# Fitting a nanobody to the helical face of a bacterial ABM domain

A helical surface made of small and nonpolar side chains, with charged ones around its edges, poses an awkward chemical problem. A binder has to cover shallow, greasy ground closely enough to exclude water, without stranding polar groups that need a partner. Here that surface belonged to a bacterial ABM domain-containing protein, and the binder was a nanobody.

Target sequence: MFARVITVHAQPGKIDEAATVYRDSIIPAAKNQKGFKDAMLLTDPVTGKGISVTLWETEADQKASEASGYVSQQLAKIVPLLAGPPVRESFVVSAKG

Starting nanobody: QVQLQESGGGLVQAGGSLRLSCAASGNGYRILFTGWYRQAPGKERELVAGINSDGRTFYADSVKGRFTISRDNAKNTVYLQMNSLKPEDTAVYYCAVFAVNLLDPASDSMYWGQGTQVTVSS

Residues are numbered sequentially along each chain, without an antibody numbering scheme. Every structure and every effect on binding described here was computed, and none was measured.

In the starting model, the nanobody's L32 and F33 (CDR1), L47 (framework), F58 (CDR2) and F98 (CDR3) lay along the target's helical stretch from S72 to P80. Further along CDR3, P105 touched target A67, while A106 and D108 reached target R88 on a strand. Each variant was made from the running best and compared with it. All substitutions were in the nanobody.

## CDR1 and the target helix

The first variant combined L32->S with F98->Y. The leucine had rested on target S72 and A76, and the phenylalanine on target L75, A76 and V79. Predicted binding was reduced, and the model could not place the nanobody with confidence. Both substitutions brought hydroxyls to a largely nonpolar surface, but their effects could not be separated here.

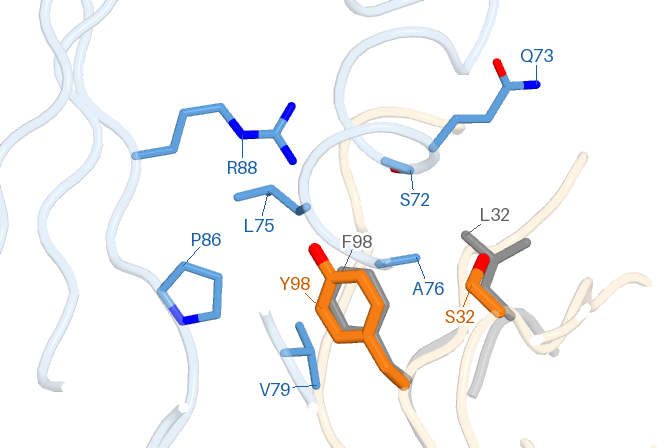
L32->S and F98->Y near target S72, L75, A76 and V79, with old side chains in gray, new ones in orange and target residues in blue. Throughout, dashed lines are the polar contacts of just the one model drawn; the description keeps to bonds found in a majority of the models.

Next, L32->S was made alone, again removing the leucine from target S72 and A76. This too gave a predicted loss, with no reliable binding arrangement, so the serine was enough to do harm. Small target residues probably need a partner long enough to reach across and cover them.

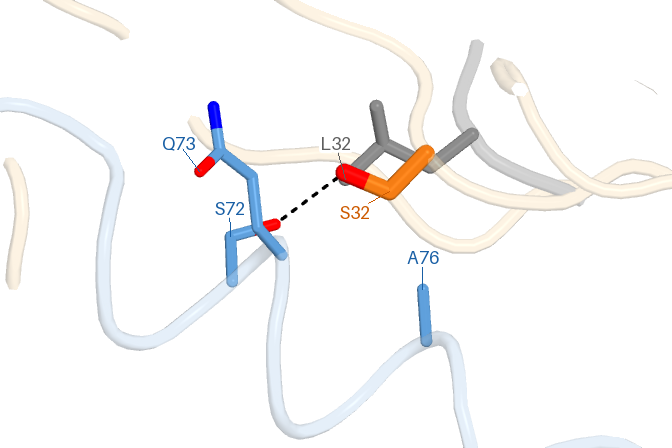
L32->S beside target S72, Q73 and A76.

F33->M replaced the neighboring CDR1 ring, which had leaned on target V79 and P80. Predicted binding improved, and this became the running best. Methionine touched the same residues, while the nanobody's P105 lost its contact with target A67. The contacts did not explain the gain, though a flexible chain may have fitted the helix more easily than a rigid ring.

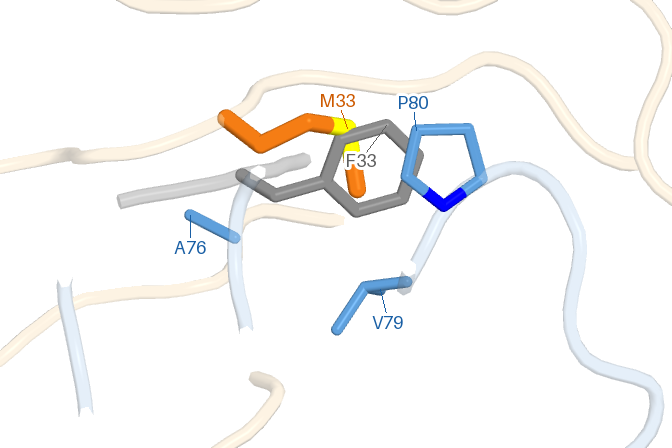
F33->M beside target A76, V79 and P80.

## CDR2 and CDR3 at either end of the patch

In CDR2, F58->W enlarged a ring that had sat against target P80. Predicted binding was essentially unchanged, and the substitution was not kept. Tryptophan reached target L81 as well as P80, so extra nonpolar contact at this edge apparently counted for little by itself.

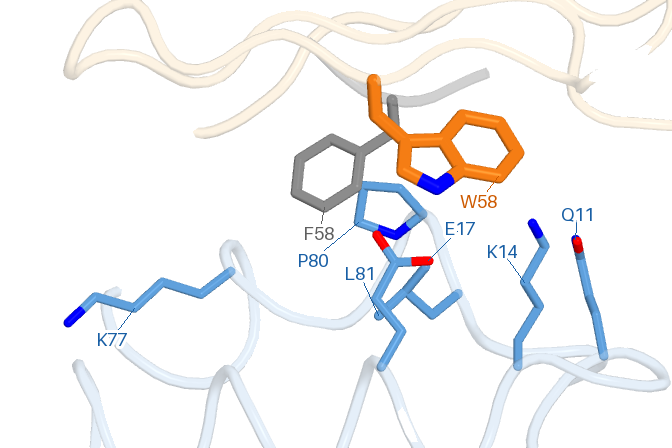
F58->W near target K77, P80 and L81.

D108->Q removed a negative charge from CDR3. The aspartate had formed a salt bridge with target R88, and had both touched and hydrogen-bonded to target S72. The result was a predicted loss. Glutamine kept the hydrogen bond but gave up the salt bridge and the close fit against S72, apparently with nothing to compensate.

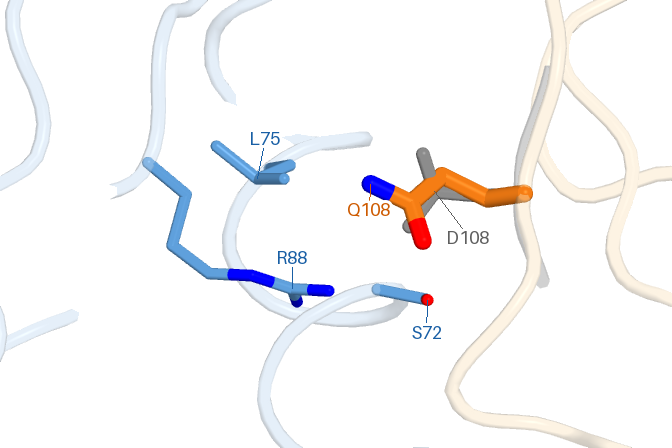
D108->Q near target S72, L75 and R88.

Another variant paired F58->L with F98->Y, changing the ring on target P80 and the ring on target L75, A76 and V79. Predicted binding fell. Leucine touched P80 and L81, tyrosine kept the contacts of the phenylalanine it replaced, and the nanobody's P105 returned to target A67. Those contacts offered no clear explanation. Burying a hydroxyl at 98 or losing the ring at 58 could each have been costly.

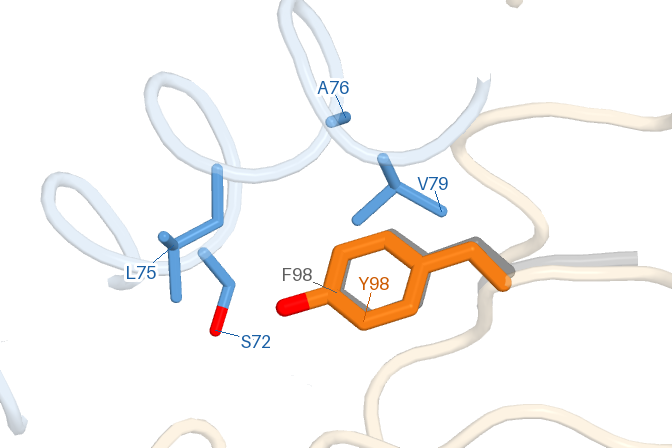
F98->Y against target S72, L75, A76 and V79.

F58->Y added just a hydroxyl to the ring on target P80. This brought a predicted gain and was carried forward. Tyrosine covered P80 and L81 and hydrogen-bonded to the backbone of target K77. Elsewhere, the nanobody's N52 gained a hydrogen bond to the backbone of target A76, and its M33 slipped off target V79. Since tryptophan had also reached L81 without benefit, the new hydrogen bonds were the likelier cause.

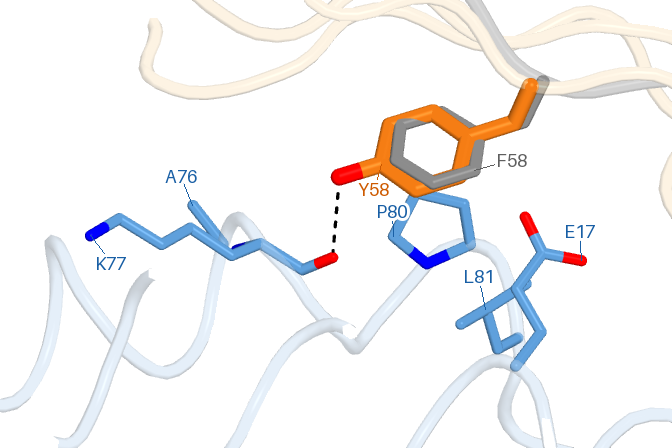
F58->Y near target A76, K77, P80 and L81.

N52->T and A106->S came together. The CDR2 asparagine had just formed that bond to target A76, and the CDR3 alanine at this stage lay against target E66. Predicted binding improved, and both entered the running best. Threonine only grazed A76, while serine stayed on E66 and made a backbone hydrogen bond with target R88. The nanobody's R56 also gained a hydrogen bond to target S25. Neither substitution could be credited alone, but the asparagine's bond was evidently dispensable.

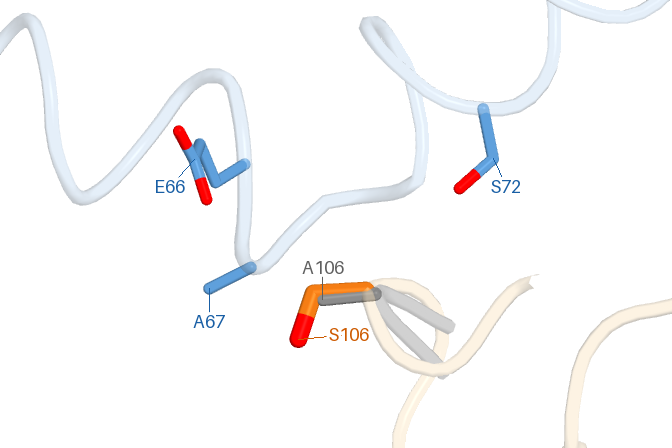
A106->S near target E66, A67 and S72.

## The CDR3 loop and the ring at position 58

The next variant carried F98->K, P105->T and D108->S. F98 had covered target L75, A76 and V79, P105 had a backbone hydrogen bond with target S72, and D108 had engaged target S72 and R88. The predicted loss was large, and no trustworthy pose emerged. A charged lysine on the nonpolar patch was a plausible cause, although the other substitutions could have contributed.

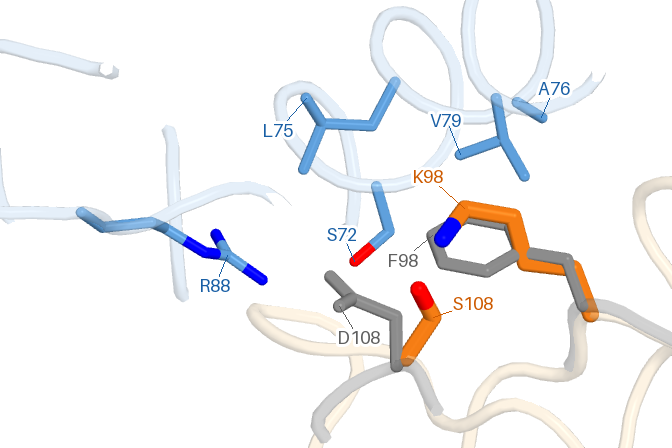
F98->K and D108->S near target S72, L75, A76, V79 and R88, overlaid on the earlier design's pose.

D108->P, on its own, exchanged the aspartate that held target S72 and R88 for a rigid, uncharged residue. Predicted binding was sharply reduced, and the nanobody's placement became uncertain. Proline can supply neither a salt bridge nor a side-chain hydrogen bond, and in this version of the loop, which still had P105, it may also have strained the backbone.

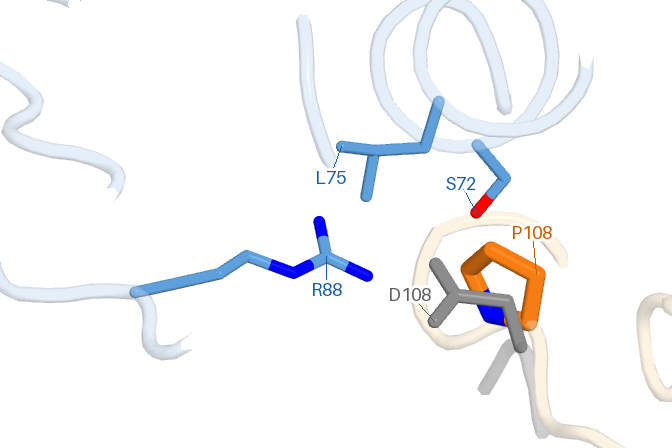
D108->P near target S72, L75 and R88, overlaid on the earlier design's pose.

Y58->H put a smaller ring in place of the tyrosine that covered target P80 and L81 and bonded to the K77 backbone. Predicted binding was reduced. The nanobody adopted a different pose, with histidine against target A83. The shorter, more polar side chain probably could not reproduce tyrosine's combination of cover and reach.

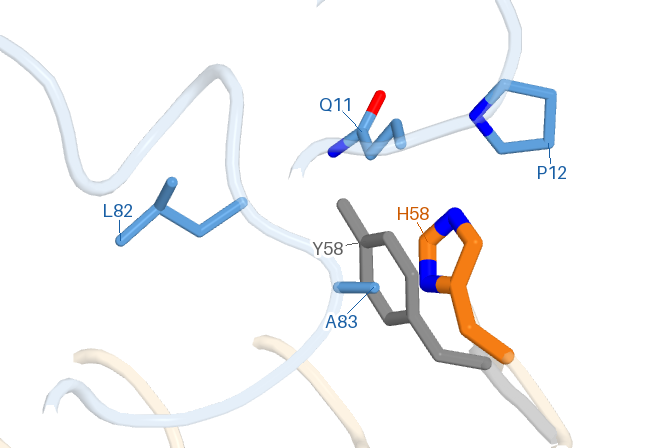
Y58->H near target Q11, P12, L82 and A83, with the earlier binder overlaid on this variant's pose.

F98->G removed the whole side chain from its seat on target L75, A76 and V79. A large predicted loss followed, with no dependable pose. As the only substitution tested alone at 98, it gave the most direct evidence that this position mattered. Glycine would leave the patch uncovered and might also loosen the loop.

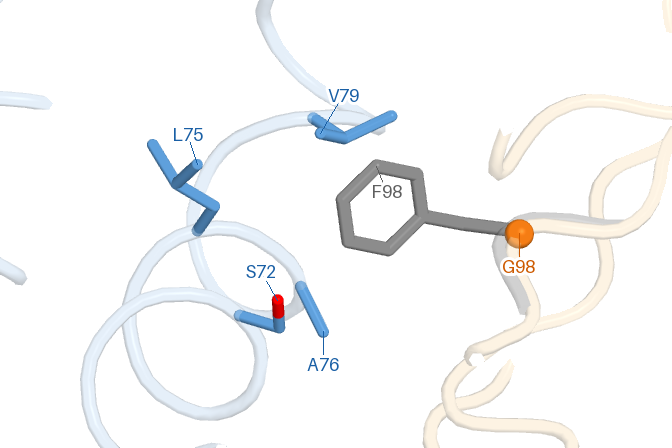
F98->G near target L75, A76 and V79, overlaid on the earlier design's pose.

F98->L with D108->E preserved the nonpolar character of the residue on target L75, A76 and V79, and the charge of the one on target S72 and R88. Predicted binding dropped steeply, and the pose changed. Leucine now touched target V79 and P86. Glutamate lay on A76 and made a backbone hydrogen bond with S72, but formed no salt bridge. Shape and length therefore seemed to matter at one or both positions.

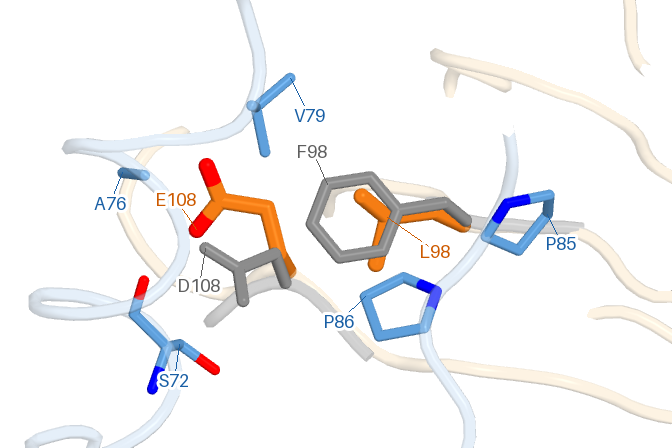
F98->L and D108->E near target S72, A76, V79 and P86, with the earlier binder overlaid on this variant's pose.

Y58->D was then paired with P105->L. The tyrosine had engaged target K77, P80 and L81, and the proline had bonded through the backbone to target S72. This was a large predicted loss. Aspartate still touched P80, but lost the K77 bond and sat close to the like charge of target E17. Leucine kept the S72 bond and added contact with target S68 and G69. Charge repulsion and the missing ring made position 58 the likelier culprit.

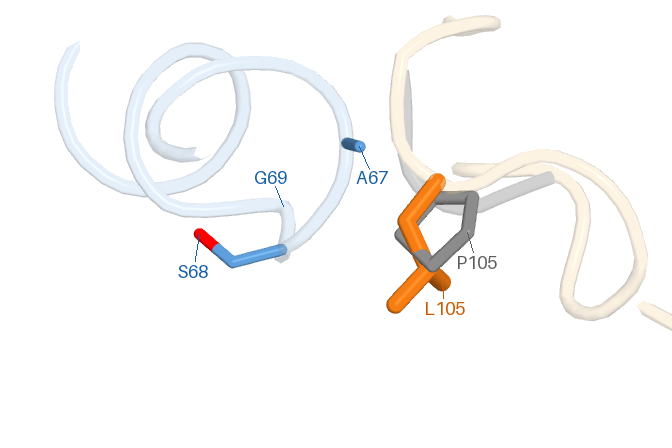
P105->L beside target A67, S68 and G69.

## CDR3 from target E66 to V79

P105->L, S106->A and D108->P were combined in one variant. Beforehand, P105 had its backbone bond to target S72, S106 touched target E66 and had a backbone bond to R88, and D108 held S72 and R88. Predicted binding improved, and all three were carried forward.

Leucine again covered S68 and G69 while keeping the S72 bond. Alanine retained the contacts serine had made, suggesting that the hydroxyl was unnecessary. Proline rested on S72, and the salt bridge was gone. Because D108->P alone had caused a large predicted loss, its effect depended on its neighbors. Removing proline from 105 may have let the loop accommodate one at 108, though no single substitution could be given the credit.

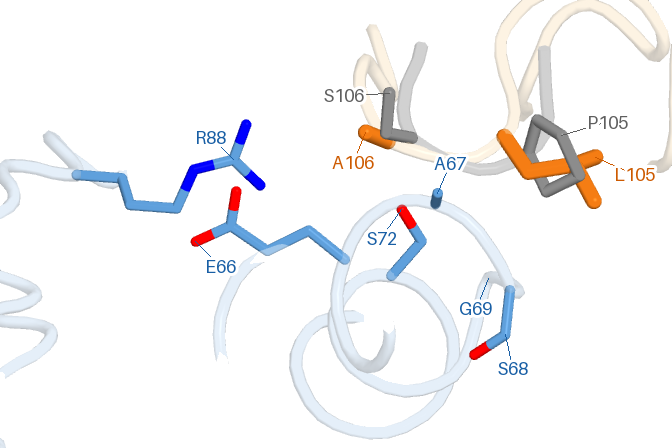
P105->L and S106->A near target E66, S68, G69, S72 and R88.

Y59->L, F98->W and A106->V followed. Y59 in CDR2 had only brushed target K14, F98 sat on target L75, A76 and V79, and A106 met target E66 and R88. Predicted binding was greatly reduced, and the model settled on no convincing arrangement. Extra bulk at 98 or 106 may have crowded the interface, but an effect of losing Y59 could not be excluded.

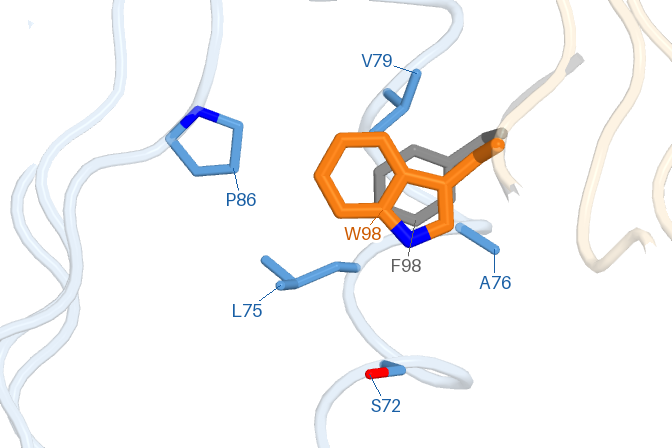
F98->W near target L75, A76, V79 and P86, overlaid on the earlier design's pose.

Another CDR3 variant joined F98->Y, L105->R and A106->G. These replaced the ring on target L75, A76 and V79, the leucine on target S68, G69 and S72, and the alanine at target E66 and R88. The outcome was a large predicted loss with an uncertain pose. A buried hydroxyl, a new charge and a floppier backbone were all possible causes.

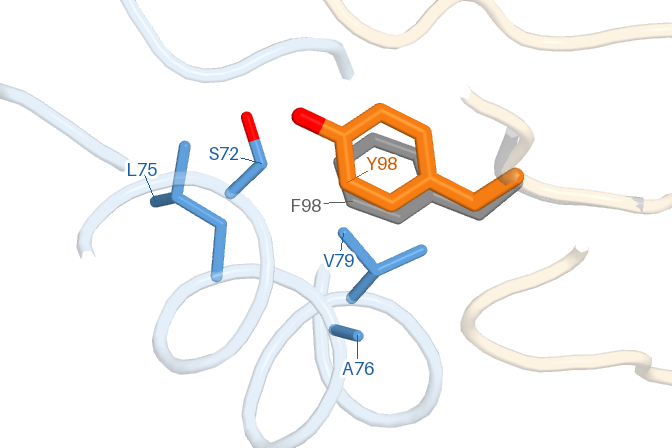
F98->Y near target S72, L75, A76 and V79, overlaid on the earlier design's pose.

Y58->M was tried with V100->N and A106->L. Y58 had held target K77, P80 and L81, V100 in CDR3 had scarcely reached target S72, and A106 lay by target E66 and R88. Predicted binding fell far below the running best, again without a reliable placement. Methionine could not replace tyrosine's hydroxyl, and leucine may have been too large at 106, but neither effect was isolated.

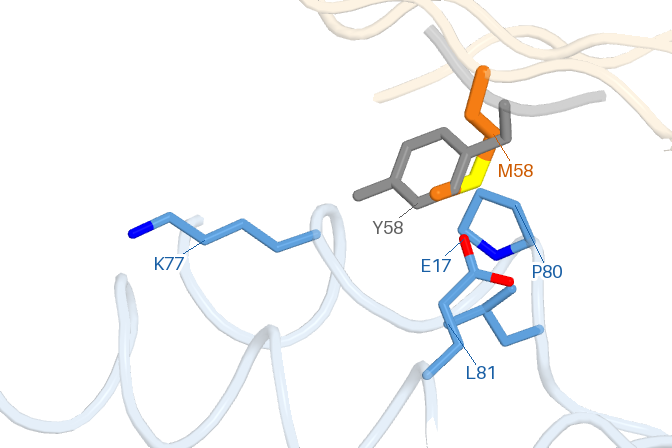
Y58->M near target E17, K77, P80 and L81.

## The complex as a whole

The best design overall carried F33->M, N52->T, F58->Y, P105->L and D108->P, with position 106 back at its original alanine. Its modelled interface was confident, and it showed a large predicted gain over the start.

Final nanobody: QVQLQESGGGLVQAGGSLRLSCAASGNGYRILMTGWYRQAPGKERELVAGITSDGRTYYADSVKGRFTISRDNAKNTVYLQMNSLKPEDTAVYYCAVFAVNLLDLASPSMYWGQGTQVTVSS

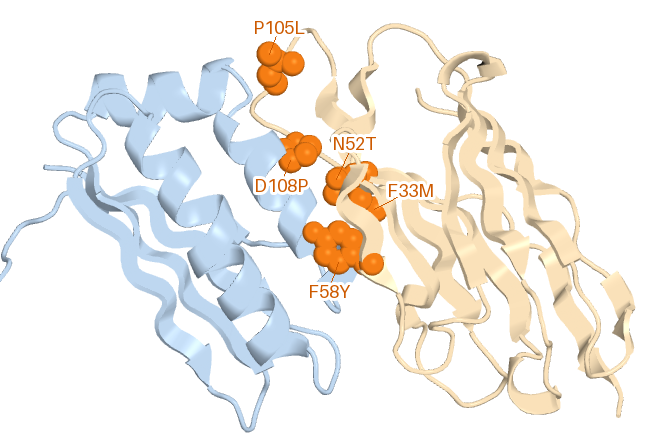
The whole final complex, with the target in pale blue, the nanobody in pale orange and side chains that differ from the start as orange spheres.

## What this target asks of a binder

The predictions favored close, nonpolar cover along the target's helix. On the nanobody, that meant leucine at 32 over target S72 and A76, methionine at 33 over V79 and P80, and phenylalanine at 98 over L75, A76 and V79, with framework L47 also resting on P80. Serine at 32 and glycine at 98 were disfavored. Every other variant that replaced F98 also lost predicted binding, though each carried further substitutions.

At the edge, the predictions favored tyrosine at 58, which covered target P80 and L81 while bonding to the K77 backbone. Tryptophan added nothing over phenylalanine, histidine fell short of tyrosine, and an acid near target E17 looked best avoided. Nearby, the nanobody's R56 supplied a hydrogen bond to target S25.

In CDR3, they favored leucine at 105 over target S68 and G69, a small alanine or serine at 106 beside E66, and backbone hydrogen bonds to S72 and R88. Bulkier residues or glycine at 106 appeared only in combinations with predicted losses. Position 108 depended on the rest of the loop: aspartate, paired with target R88, was preferred while P105 was present, and proline was favored only together with L105 and A106.